User: Here is a puzzle in surface chemistry. The target is a PIN domain-containing protein from Euryarchaeota, and the face to be covered mixes greasy side chains (leucine, valine, isoleucine, phenylalanine, methionine) with a good many lysines and an arginine. A binder has to bury the grease without leaving its own charges stranded or pushing positive against positive. The binder is a 77-residue minibinder made of three helices.

Target sequence: MSFLRVVKGTNVYIDANIFLYVAFKQKYMEDCRDFLKKINNKELMGFVSIVVLDEVLFKLIQAEASVKFNMPLNSTVQFLKMNPGKIHELKTCWHALNKILSMNITVLDTPMDFNLVMNICREYKLLTRDALHVSVMRTHGITQIATNDGDFKRVPEISVLTPS
Starting binder sequence: NKLTKNSVMAIVRLYGLFAVTSKSDKVEEYIDELYKIAKKSEDSDSNELSEEDAEKAEKLIEKIIEELEKEEEEEEQ

Backbone model:
């Protein structure tokens, strides 16, 4: 097991929870913020897929809706579904995602062959979202992942870098 | 229109990632100060902020927005 602050080499796949610890001021926020600053300063090269960006954006939409429409986070999705025009009133969540994209981060293509994902699920006992991350990493030769999810340790070629 | 502990915390969550990309340490500092205001009050049952804390939070939010707008203008140049 390796810690996020002792990352080796330059190329790291970044799971959504790393960004979310910073955004939501949660446990590990300082370690994740320091790591992302190394990405932003080009000390490291970050890699994500559209799956990561989707997870982050979904949470940012909920955070802005909570602020703008004065409701709890867990009420925001239903509110926006019932009031789709309110999505147009959101502004900050798009800018926040664009700030992630402005870091030293490359967005990797997701594999076209979904059989790879299904095989990863069955072989390593991973649920689909984790298997999607592994499929992207394997296809692009990325072997380090920054995440707080221990399930990736089941994949022998992957080095898991955990925040502390 | 009145700031509460929960609304300040939601603002902290919304702007937290901007501290990573900001070229000024001020944005991070202002967000951390906002967090302290919201967390300081979590130990009580009330969602209300004191008048002093609400004024501090309002000023910090204005400073964050001003810094981010200034950075956006510089990026367009």

Expert: One caution first: every structure and every binding effect discussed here is a calculation, not a laboratory measurement. The starting binder has no reliably predicted placement on the target, so its contacts can't be described. It serves as the first parent sequence, and an edit joins the parent only if the predicted binding improves.

User: Begin with Y35F, on helix 2 of the binder. Give a verdict: tighter, looser, or same binding?

Expert: Tighter, by prediction, so Y35F joins the parent sequence. The old contacts of Tyr35 are unknown, but the new Phe35 rests against Gln26 and Met29 of the target. Phenylalanine keeps the aromatic ring and drops the polar hydroxyl, which probably suits a neighbor as greasy as Met29.

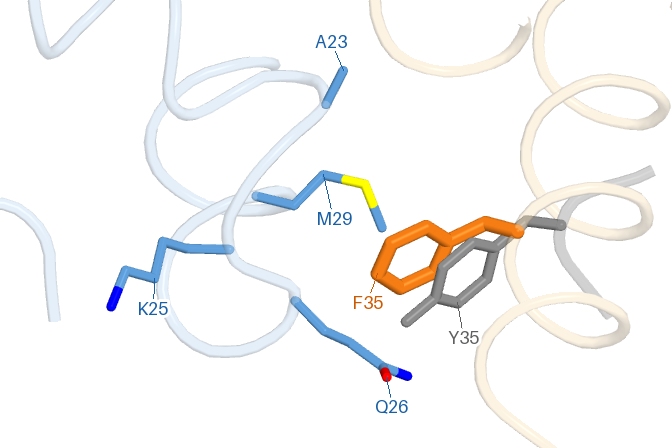
Close-up of Y35F, with the old side chain in gray, the new one in orange and target residues Ala23, Lys25, Gln26 and Met29 in blue. The close-ups each come from a single predicted structure, whose polar contacts are dashed; the description keeps to bonds found in a majority of the models.

User: The next candidate is N1S/N6S/R13F. The first edit is in the leading loop, the others on helix 1. I'm planning to introduce all three. What happens to binding?

Expert: Predicted binding increases by a large margin, and all three edits are carried forward. Arg13 lies against target Phe24, while Phe13 reaches Leu20, Val22, Lys59 and Ala63. A likely reason is that an uncharged ring fits this mostly greasy patch better than a charged arginine. Residue 1 grazes target Asn70 before and after, and residue 6 has no lasting contact either way. Still, the edits arrive together, so the gain can't be assigned to one of them.

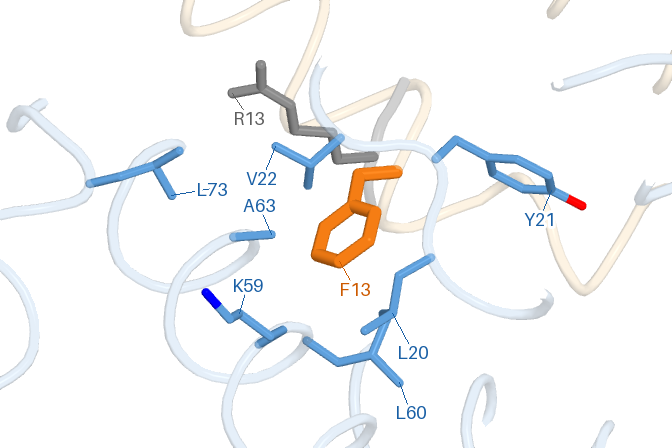
Close-up of R13F beside target residues Leu20, Val22, Lys59, Ala63 and Leu73.

User: Now A10M/L17M/T21K, all on helix 1. Keep or toss, binding-wise?

Expert: Toss; binding is predicted to worsen badly, and the parent sequence stays as it is. In the parent, Ala10 touches target Ala63, Leu17 sits against Phe19 and Ile100, and Thr21 lies on Lys99 and Met103. The edited binder has no dependable modelled placement, so its new contacts are unknown. One plausible problem is T21K, which would bring a positive charge to a spot beside target Lys99, but the trio can't be separated.

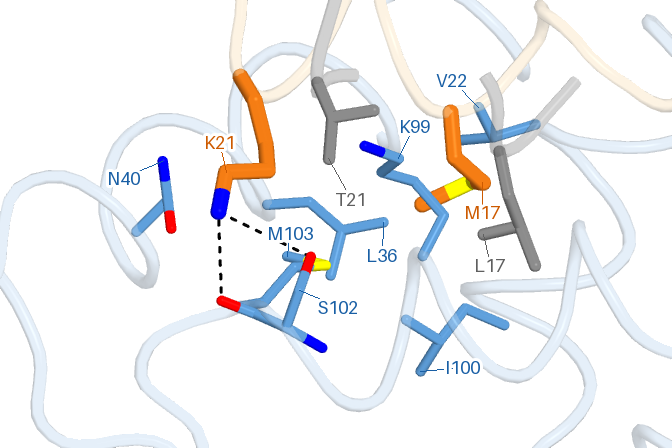
Close-up of L17M and T21K near target residues Leu36, Lys99, Ile100 and Met103.

User: Then S7V/I11A, again on helix 1. How would this pair change the interaction with the target?

Expert: It would strengthen it, according to the prediction, and both edits join the parent sequence. Ser7 only brushes target Val67, whereas Val7 settles firmly against it. Position 11 goes the other way: Ile11 leans on Val67, and Ala11 just skims it. The pair seems to hand that contact from one residue to the other, with greasy valine a natural partner for valine. Elsewhere, Ser1 gains a hydrogen bond to Asn70, and the backbone of Gly16 gains one to Tyr21.

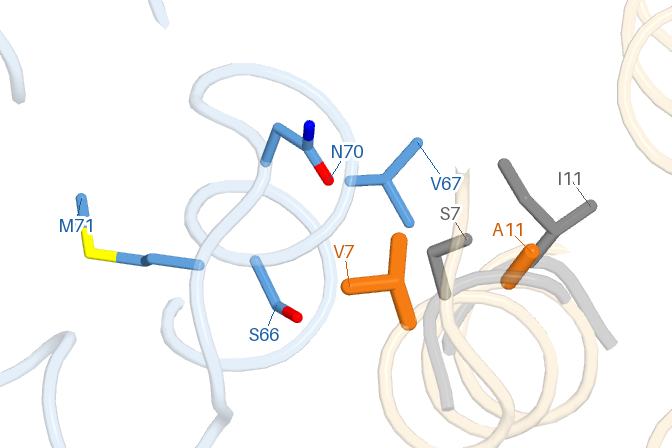
Close-up of S7V and I11A with target residues Ser66, Val67, Asn70 and Met71.

User: Imagine a version of this binder that differs from the parent sequence only by F18G, on helix 1. How would its affinity for the target compare?

Expert: Far lower affinity than the parent, the model predicts, so F18G is dropped. Phe18 covers target Thr92, His95, Ala96 and Lys99. Gly18 has no side chain to do that and merely grazes Ala96 and Lys99. Since this is a single edit, the loss belongs to it, and the missing aromatic bulk is the likely cause. Phe13 picks up extra contacts nearby, but they don't make up for it.

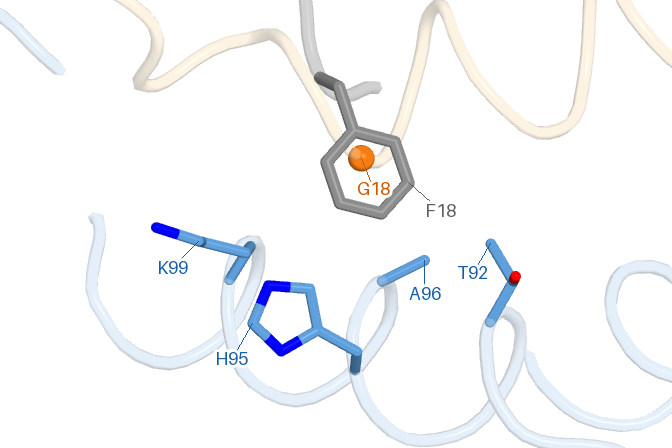
Close-up of F18G with target residues Thr92, His95, Ala96 and Lys99.

User: Does the L3Q/A10W variant enhance binding of the binder to the target? Residue 3 is in the leading loop and residue 10 on helix 1.

Expert: No, it reduces predicted binding severely, and the parent sequence is unchanged. Residue 3 skims target Asn70 with either side chain. Ala10 touches Ala63 and Leu73, and Trp10 keeps both while adding Lys59, so the local contacts alone don't explain the drop. Gly16 does lose its backbone hydrogen bond to Tyr21, and Leu17 lets go of Ala96. Tryptophan may simply be too large for alanine's place, though L3Q could share the blame.

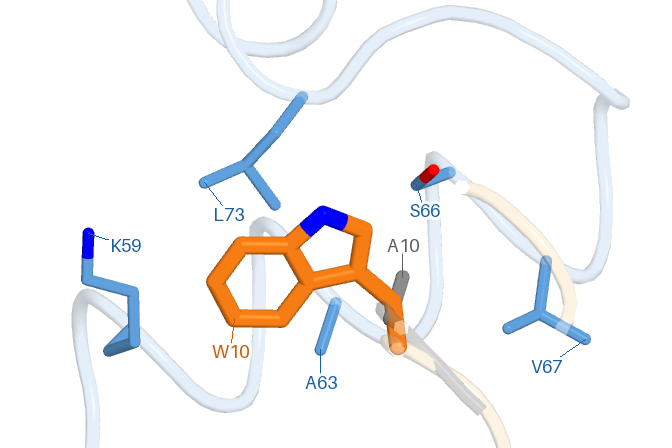
Close-up of A10W with target residues Lys59, Ala63, Val67 and Leu73.

User: L3I/K39R next, one in the loop and one on helix 2. Give a verdict: tighter, looser, or same binding?

Expert: Same, as far as the prediction can tell, and the parent sequence stays put. Ile3 grazes target Asn70 just as Leu3 does. Arg39, like Lys39, lies on Phe24 and hydrogen-bonds to that residue's backbone. Both swaps are conservative, greasy for greasy and positive for positive, which probably explains why so little changes.

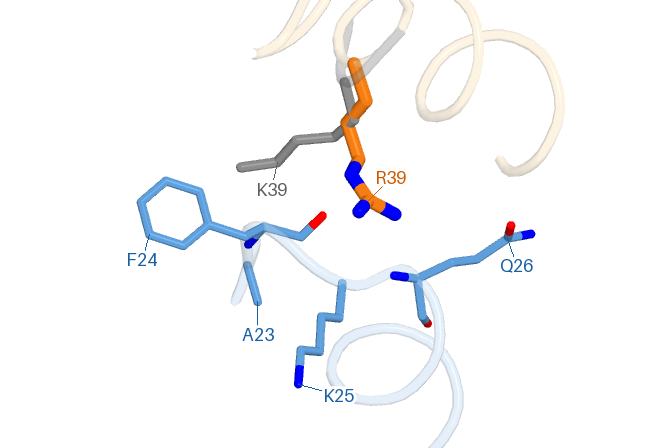
Close-up of K39R with target residues Ala23, Phe24, Lys25 and Gln26.

User: I'm planning to introduce L14F on helix 1 and I31A on helix 2 together. What happens to binding?

Expert: Predicted binding decreases sharply, and neither edit is kept. In the parent, Leu14 fits against target Glu64, Thr92 and Cys93, while Ile31 lightly touches Met29 and Arg33. The edited version lacks a trustworthy modelled placement, so there are no new contacts to compare. Phenylalanine is bulkier than leucine and may not fit at position 14, but I31A also trims a greasy side chain, and the two effects can't be told apart.

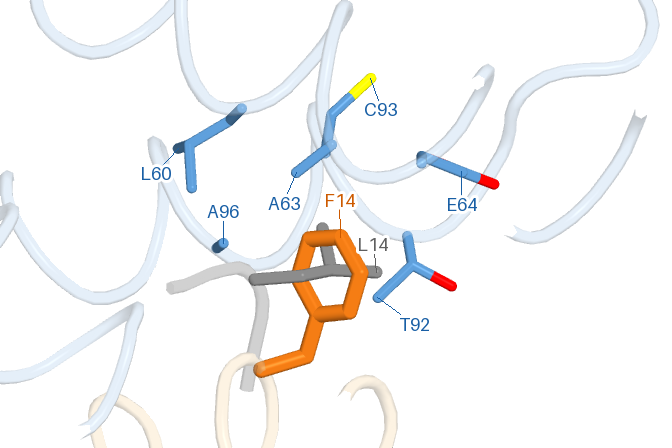
Close-up of L14F with target residues Ala63, Glu64, Thr92 and Cys93.

User: E28W, on helix 2: keep or toss, binding-wise?

Expert: Toss; predicted binding worsens greatly, and the parent sequence keeps its glutamate. Glu28 forms salt bridges with target Arg33 and Lys37. Trp28 still lies against Arg33 and adds Met29, but it has no charge with which to answer those two positive residues. That lost pairing is the likely reason, and no other edit confuses the picture. Lys39 also loses its hydrogen bond to the backbone of Phe24.

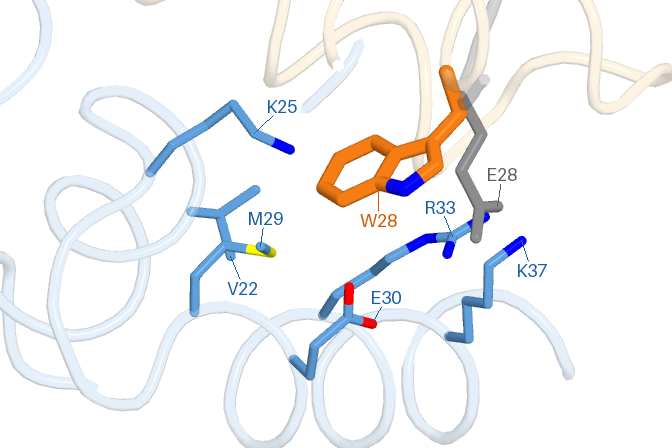
Close-up of E28W with target residues Met29, Arg33 and Lys37.

User: How would F13I/L17A, both on helix 1, change the interaction with the target?

Expert: It would strengthen it, by prediction, and both edits enter the parent sequence. Phe13 sits against target Leu20, while Ile13 turns to Ala63. Leu17 spans Phe19, Leu60, Ala96 and Ile100, of which Ala17 keeps only Ile100. Ser6 gains a hydrogen bond to the backbone of Leu73. Greasy contact is reduced overall at position 17, so the listed contacts don't clearly explain the gain, and this candidate alone doesn't show which edit brings it.

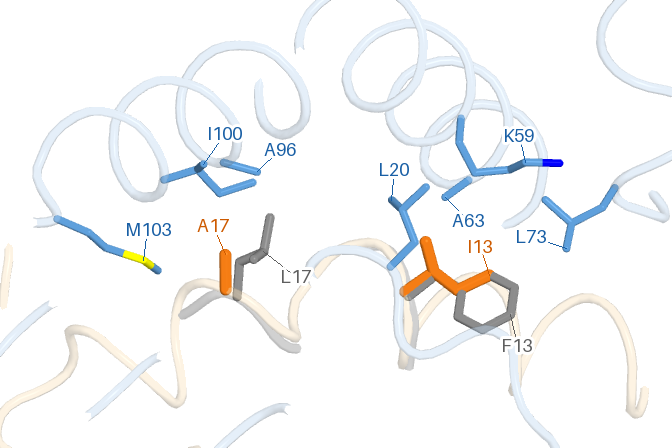
Close-up of F13I and L17A with target residues Leu20, Ala63, Ala96 and Ile100.

User: Imagine a version of this binder that differs from the parent sequence only by I13K/Y15P, both on helix 1. How would its affinity for the target compare?

Expert: Much lower than the parent's, the prediction says, so the parent sequence stands. Ile13 touches target Ala63 and Tyr15 touches Thr92, but the edited binder has no placement firm enough to read contacts from. Proline is well known for disrupting helices, and here it falls within helix 1, which carries much of the interface. That is a probable cause, though a charged lysine in place of Ile13 may hurt as well.

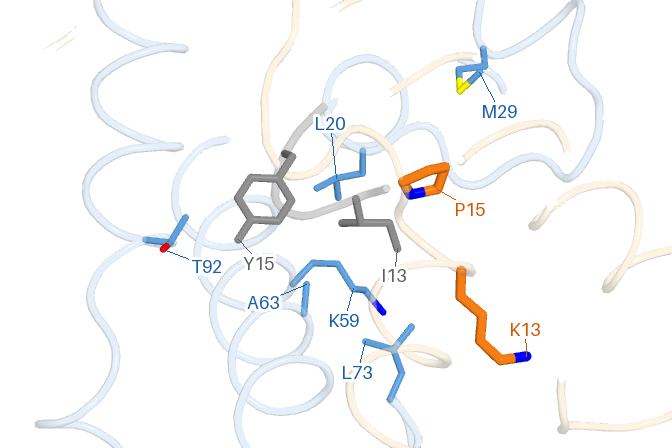
Close-up of I13K and Y15P, laid onto the earlier design's pose, with target residues Ala63 and Thr92.

User: Does the A17L variant enhance binding of the binder to the target? The edit is on helix 1.

Expert: No, predicted binding is essentially unaltered, and Ala17 stays. Leu17 regains Phe19, Leu60 and Ala96 alongside Ile100, yet this brings no predicted benefit. The result also sheds light on F13I/L17A: with leucine back at 17, the binder carries F13I alone and holds its level. That suggests F13I accounts for most of the earlier gain.

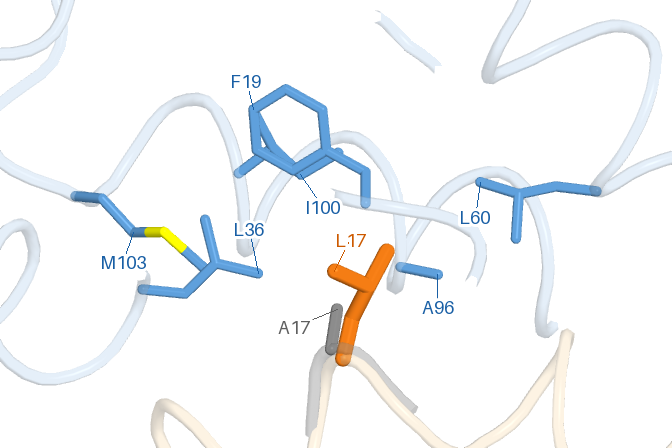
Close-up of A17L with target residues Phe19, Leu60, Ala96 and Ile100.

User: Take K56R/K59E, both on helix 3 of the binder. Give a verdict: tighter, looser, or same binding?

Expert: Same, in the model's estimate, and the parent sequence is unchanged. Neither binder residue has a lasting contact with the target before or after, so even reversing the charge at binder position 59 matters little. Small shifts elsewhere, such as Ile13 reaching target Val22, bring no visible gain.

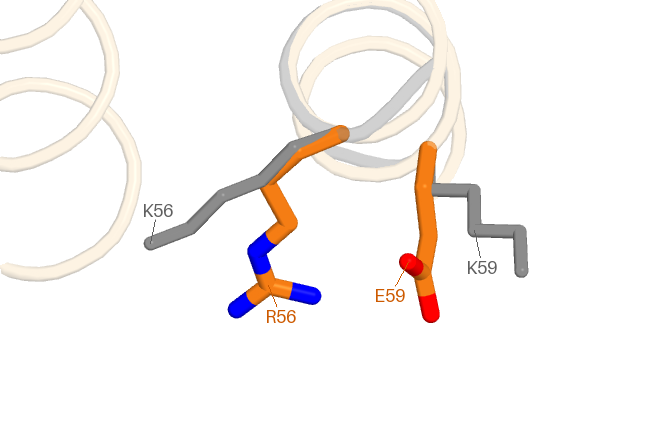
Close-up of K56R and K59E; no target residue is close enough to be drawn.

User: I'm planning to introduce S41A on helix 2. What happens to binding?

Expert: Predicted binding stays put, and the parent sequence keeps Ser41. Neither serine nor alanine has a steady contact with the target here, so exchanging a small polar side chain for a small nonpolar one leaves the interface as it was.

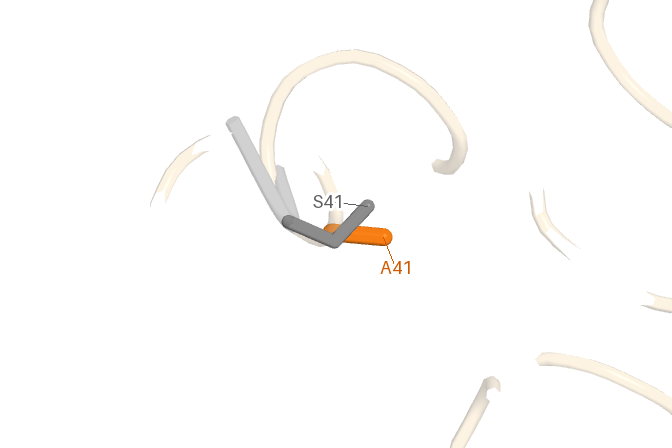
Close-up of S41A; no target residue is close enough to be drawn.

User: V7M/E28Y/K39W, the first on helix 1 and the others on helix 2: keep or toss, binding-wise?

Expert: Toss; binding is predicted to worsen, and the parent sequence remains. Val7 touches target Val67, Asn70 and Met71, and Met7 loses Val67. Glu28 gives up its salt bridges with Arg33 and Lys37, and Tyr28 lies against Met29 and Arg33 instead. Lys39 rests on Phe24, while Trp39 finds no steady partner. The lost charge pairing at 28 is a reasonable suspect, since E28W is also predicted to be harmful, but three edits share this result.

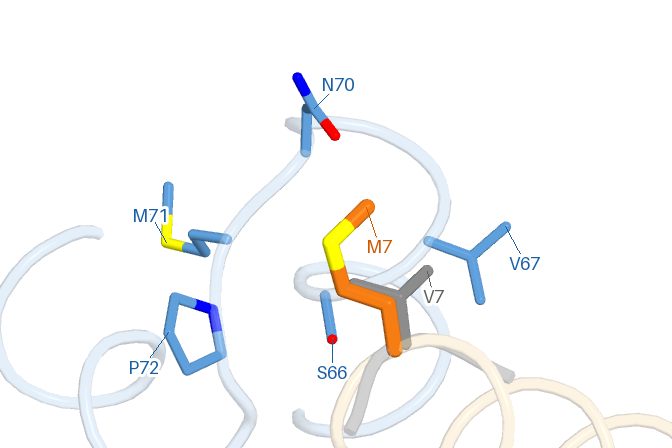
Close-up of V7M with target residues Val67, Asn70 and Met71.

User: How would A11M/Y15F, both on helix 1, change the interaction with the target?

Expert: It would weaken it, by prediction, so neither edit is carried forward. The contacts at the edited positions give no obvious reason: Met11 meets target Val67 more fully than Ala11 does, and Phe15 stays on Thr92 just as Tyr15 does. What disappears is the hydrogen bond from Ser6 to the backbone of Leu73. The longer methionine may disturb its surroundings, but that is only a guess.

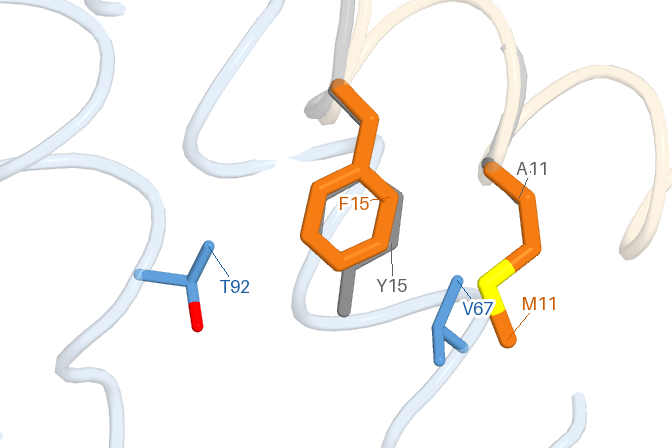
Close-up of A11M and Y15F with target residues Val67 and Thr92.

User: Imagine a version of this binder that differs from the parent sequence only by E69Q, on helix 3. How would its affinity for the target compare?

Expert: Comparable, roughly unchanged in the prediction, and the parent sequence keeps Glu69. Neither side chain has a steady contact with the target, so removing the negative charge costs nothing noticeable.

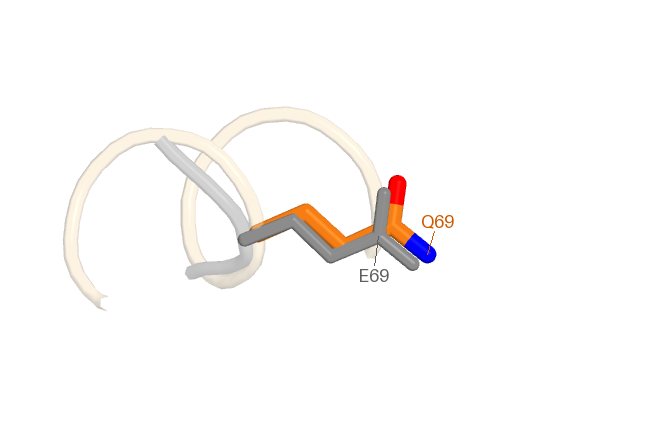
Close-up of E69Q; no target residue is close enough to be drawn.

User: Does the V7K/F18Y/F35L variant enhance binding of the binder to the target? The first two edits are on helix 1, the third on helix 2.

Expert: No, it reduces predicted binding, and the parent sequence stands. Lys7 hydrogen-bonds to target Asn70 but gives up Val67 and Met71, a poor trade if greasy contact matters there. Tyr18 keeps all of Phe18's partners: Thr92, His95, Ala96 and Lys99. Leu35 holds Gln26 and Met29 but loses Lys25. V7K looks the likeliest culprit, though the trio can't be untangled.

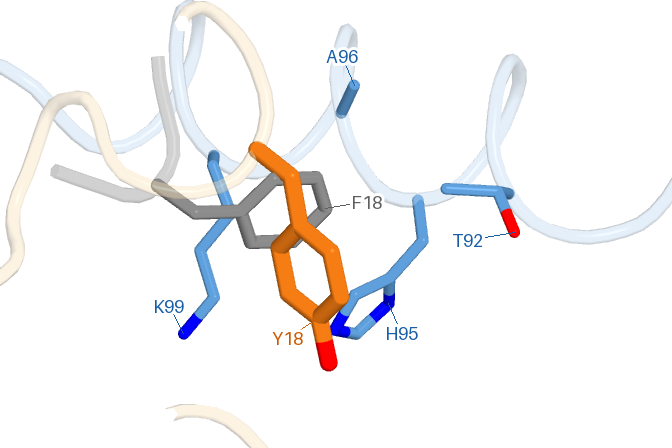
Close-up of F18Y with target residues Thr92, His95, Ala96 and Lys99.

User: Which sequence comes out best overall?

Expert: The one reached with F13I/L17A, which none of the later candidates surpasses. It carries N1S, N6S, S7V, I11A, R13I, L17A and Y35F relative to the start. It is predicted to bind far better than the starting binder, and its modelled interface is confident, although real binding remains unknown.

Final binder sequence: SKLTKSVVMAAVILYGAFAVTSKSDKVEEYIDELFKIAKKSEDSDSNELSEEDAEKAEKLIEKIIEELEKEEEEEEQ

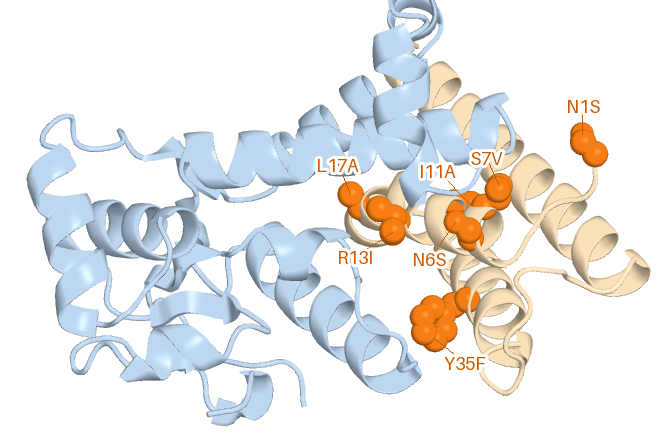
The whole final complex, with the target in pale blue, the binder in pale orange and the side chains that differ from the start as orange spheres.

User: So what does this target want from a binder?

Expert: The predictions favor a greasy helix 1 backed by a well-placed negative charge on helix 2. The clearest single requirement is a large aromatic at position 18, over target Thr92, His95, Ala96 and Lys99: glycine there is costly, while tyrosine keeps the contacts but is tested only in a losing group. Position 13 favors an uncharged, greasy side chain, with isoleucine apparently ahead of phenylalanine. Position 7 seems to suit valine, against Val67 and Met71, though its edits always come with others.

On helix 2, position 28 calls for glutamate to pair with Arg33 and Lys37, and an aromatic is a poor substitute. Phenylalanine is favored over tyrosine at 35, beside Gln26 and Met29. A positive side chain at 39 looks suitable next to Phe24, as lysine and arginine fare alike.

Several things are best avoided, with less certainty because the edits were grouped: larger side chains at 10 and 14, methionine at 11, lysine at 13 or at 21 near Lys99, and proline at 15. Position 17 accepts alanine or leucine equally, so more contact is not always better. Positions 41, 56, 59 and 69 of the binder lie away from the target, and the edits tried there change little, which leaves them freer to serve other needs.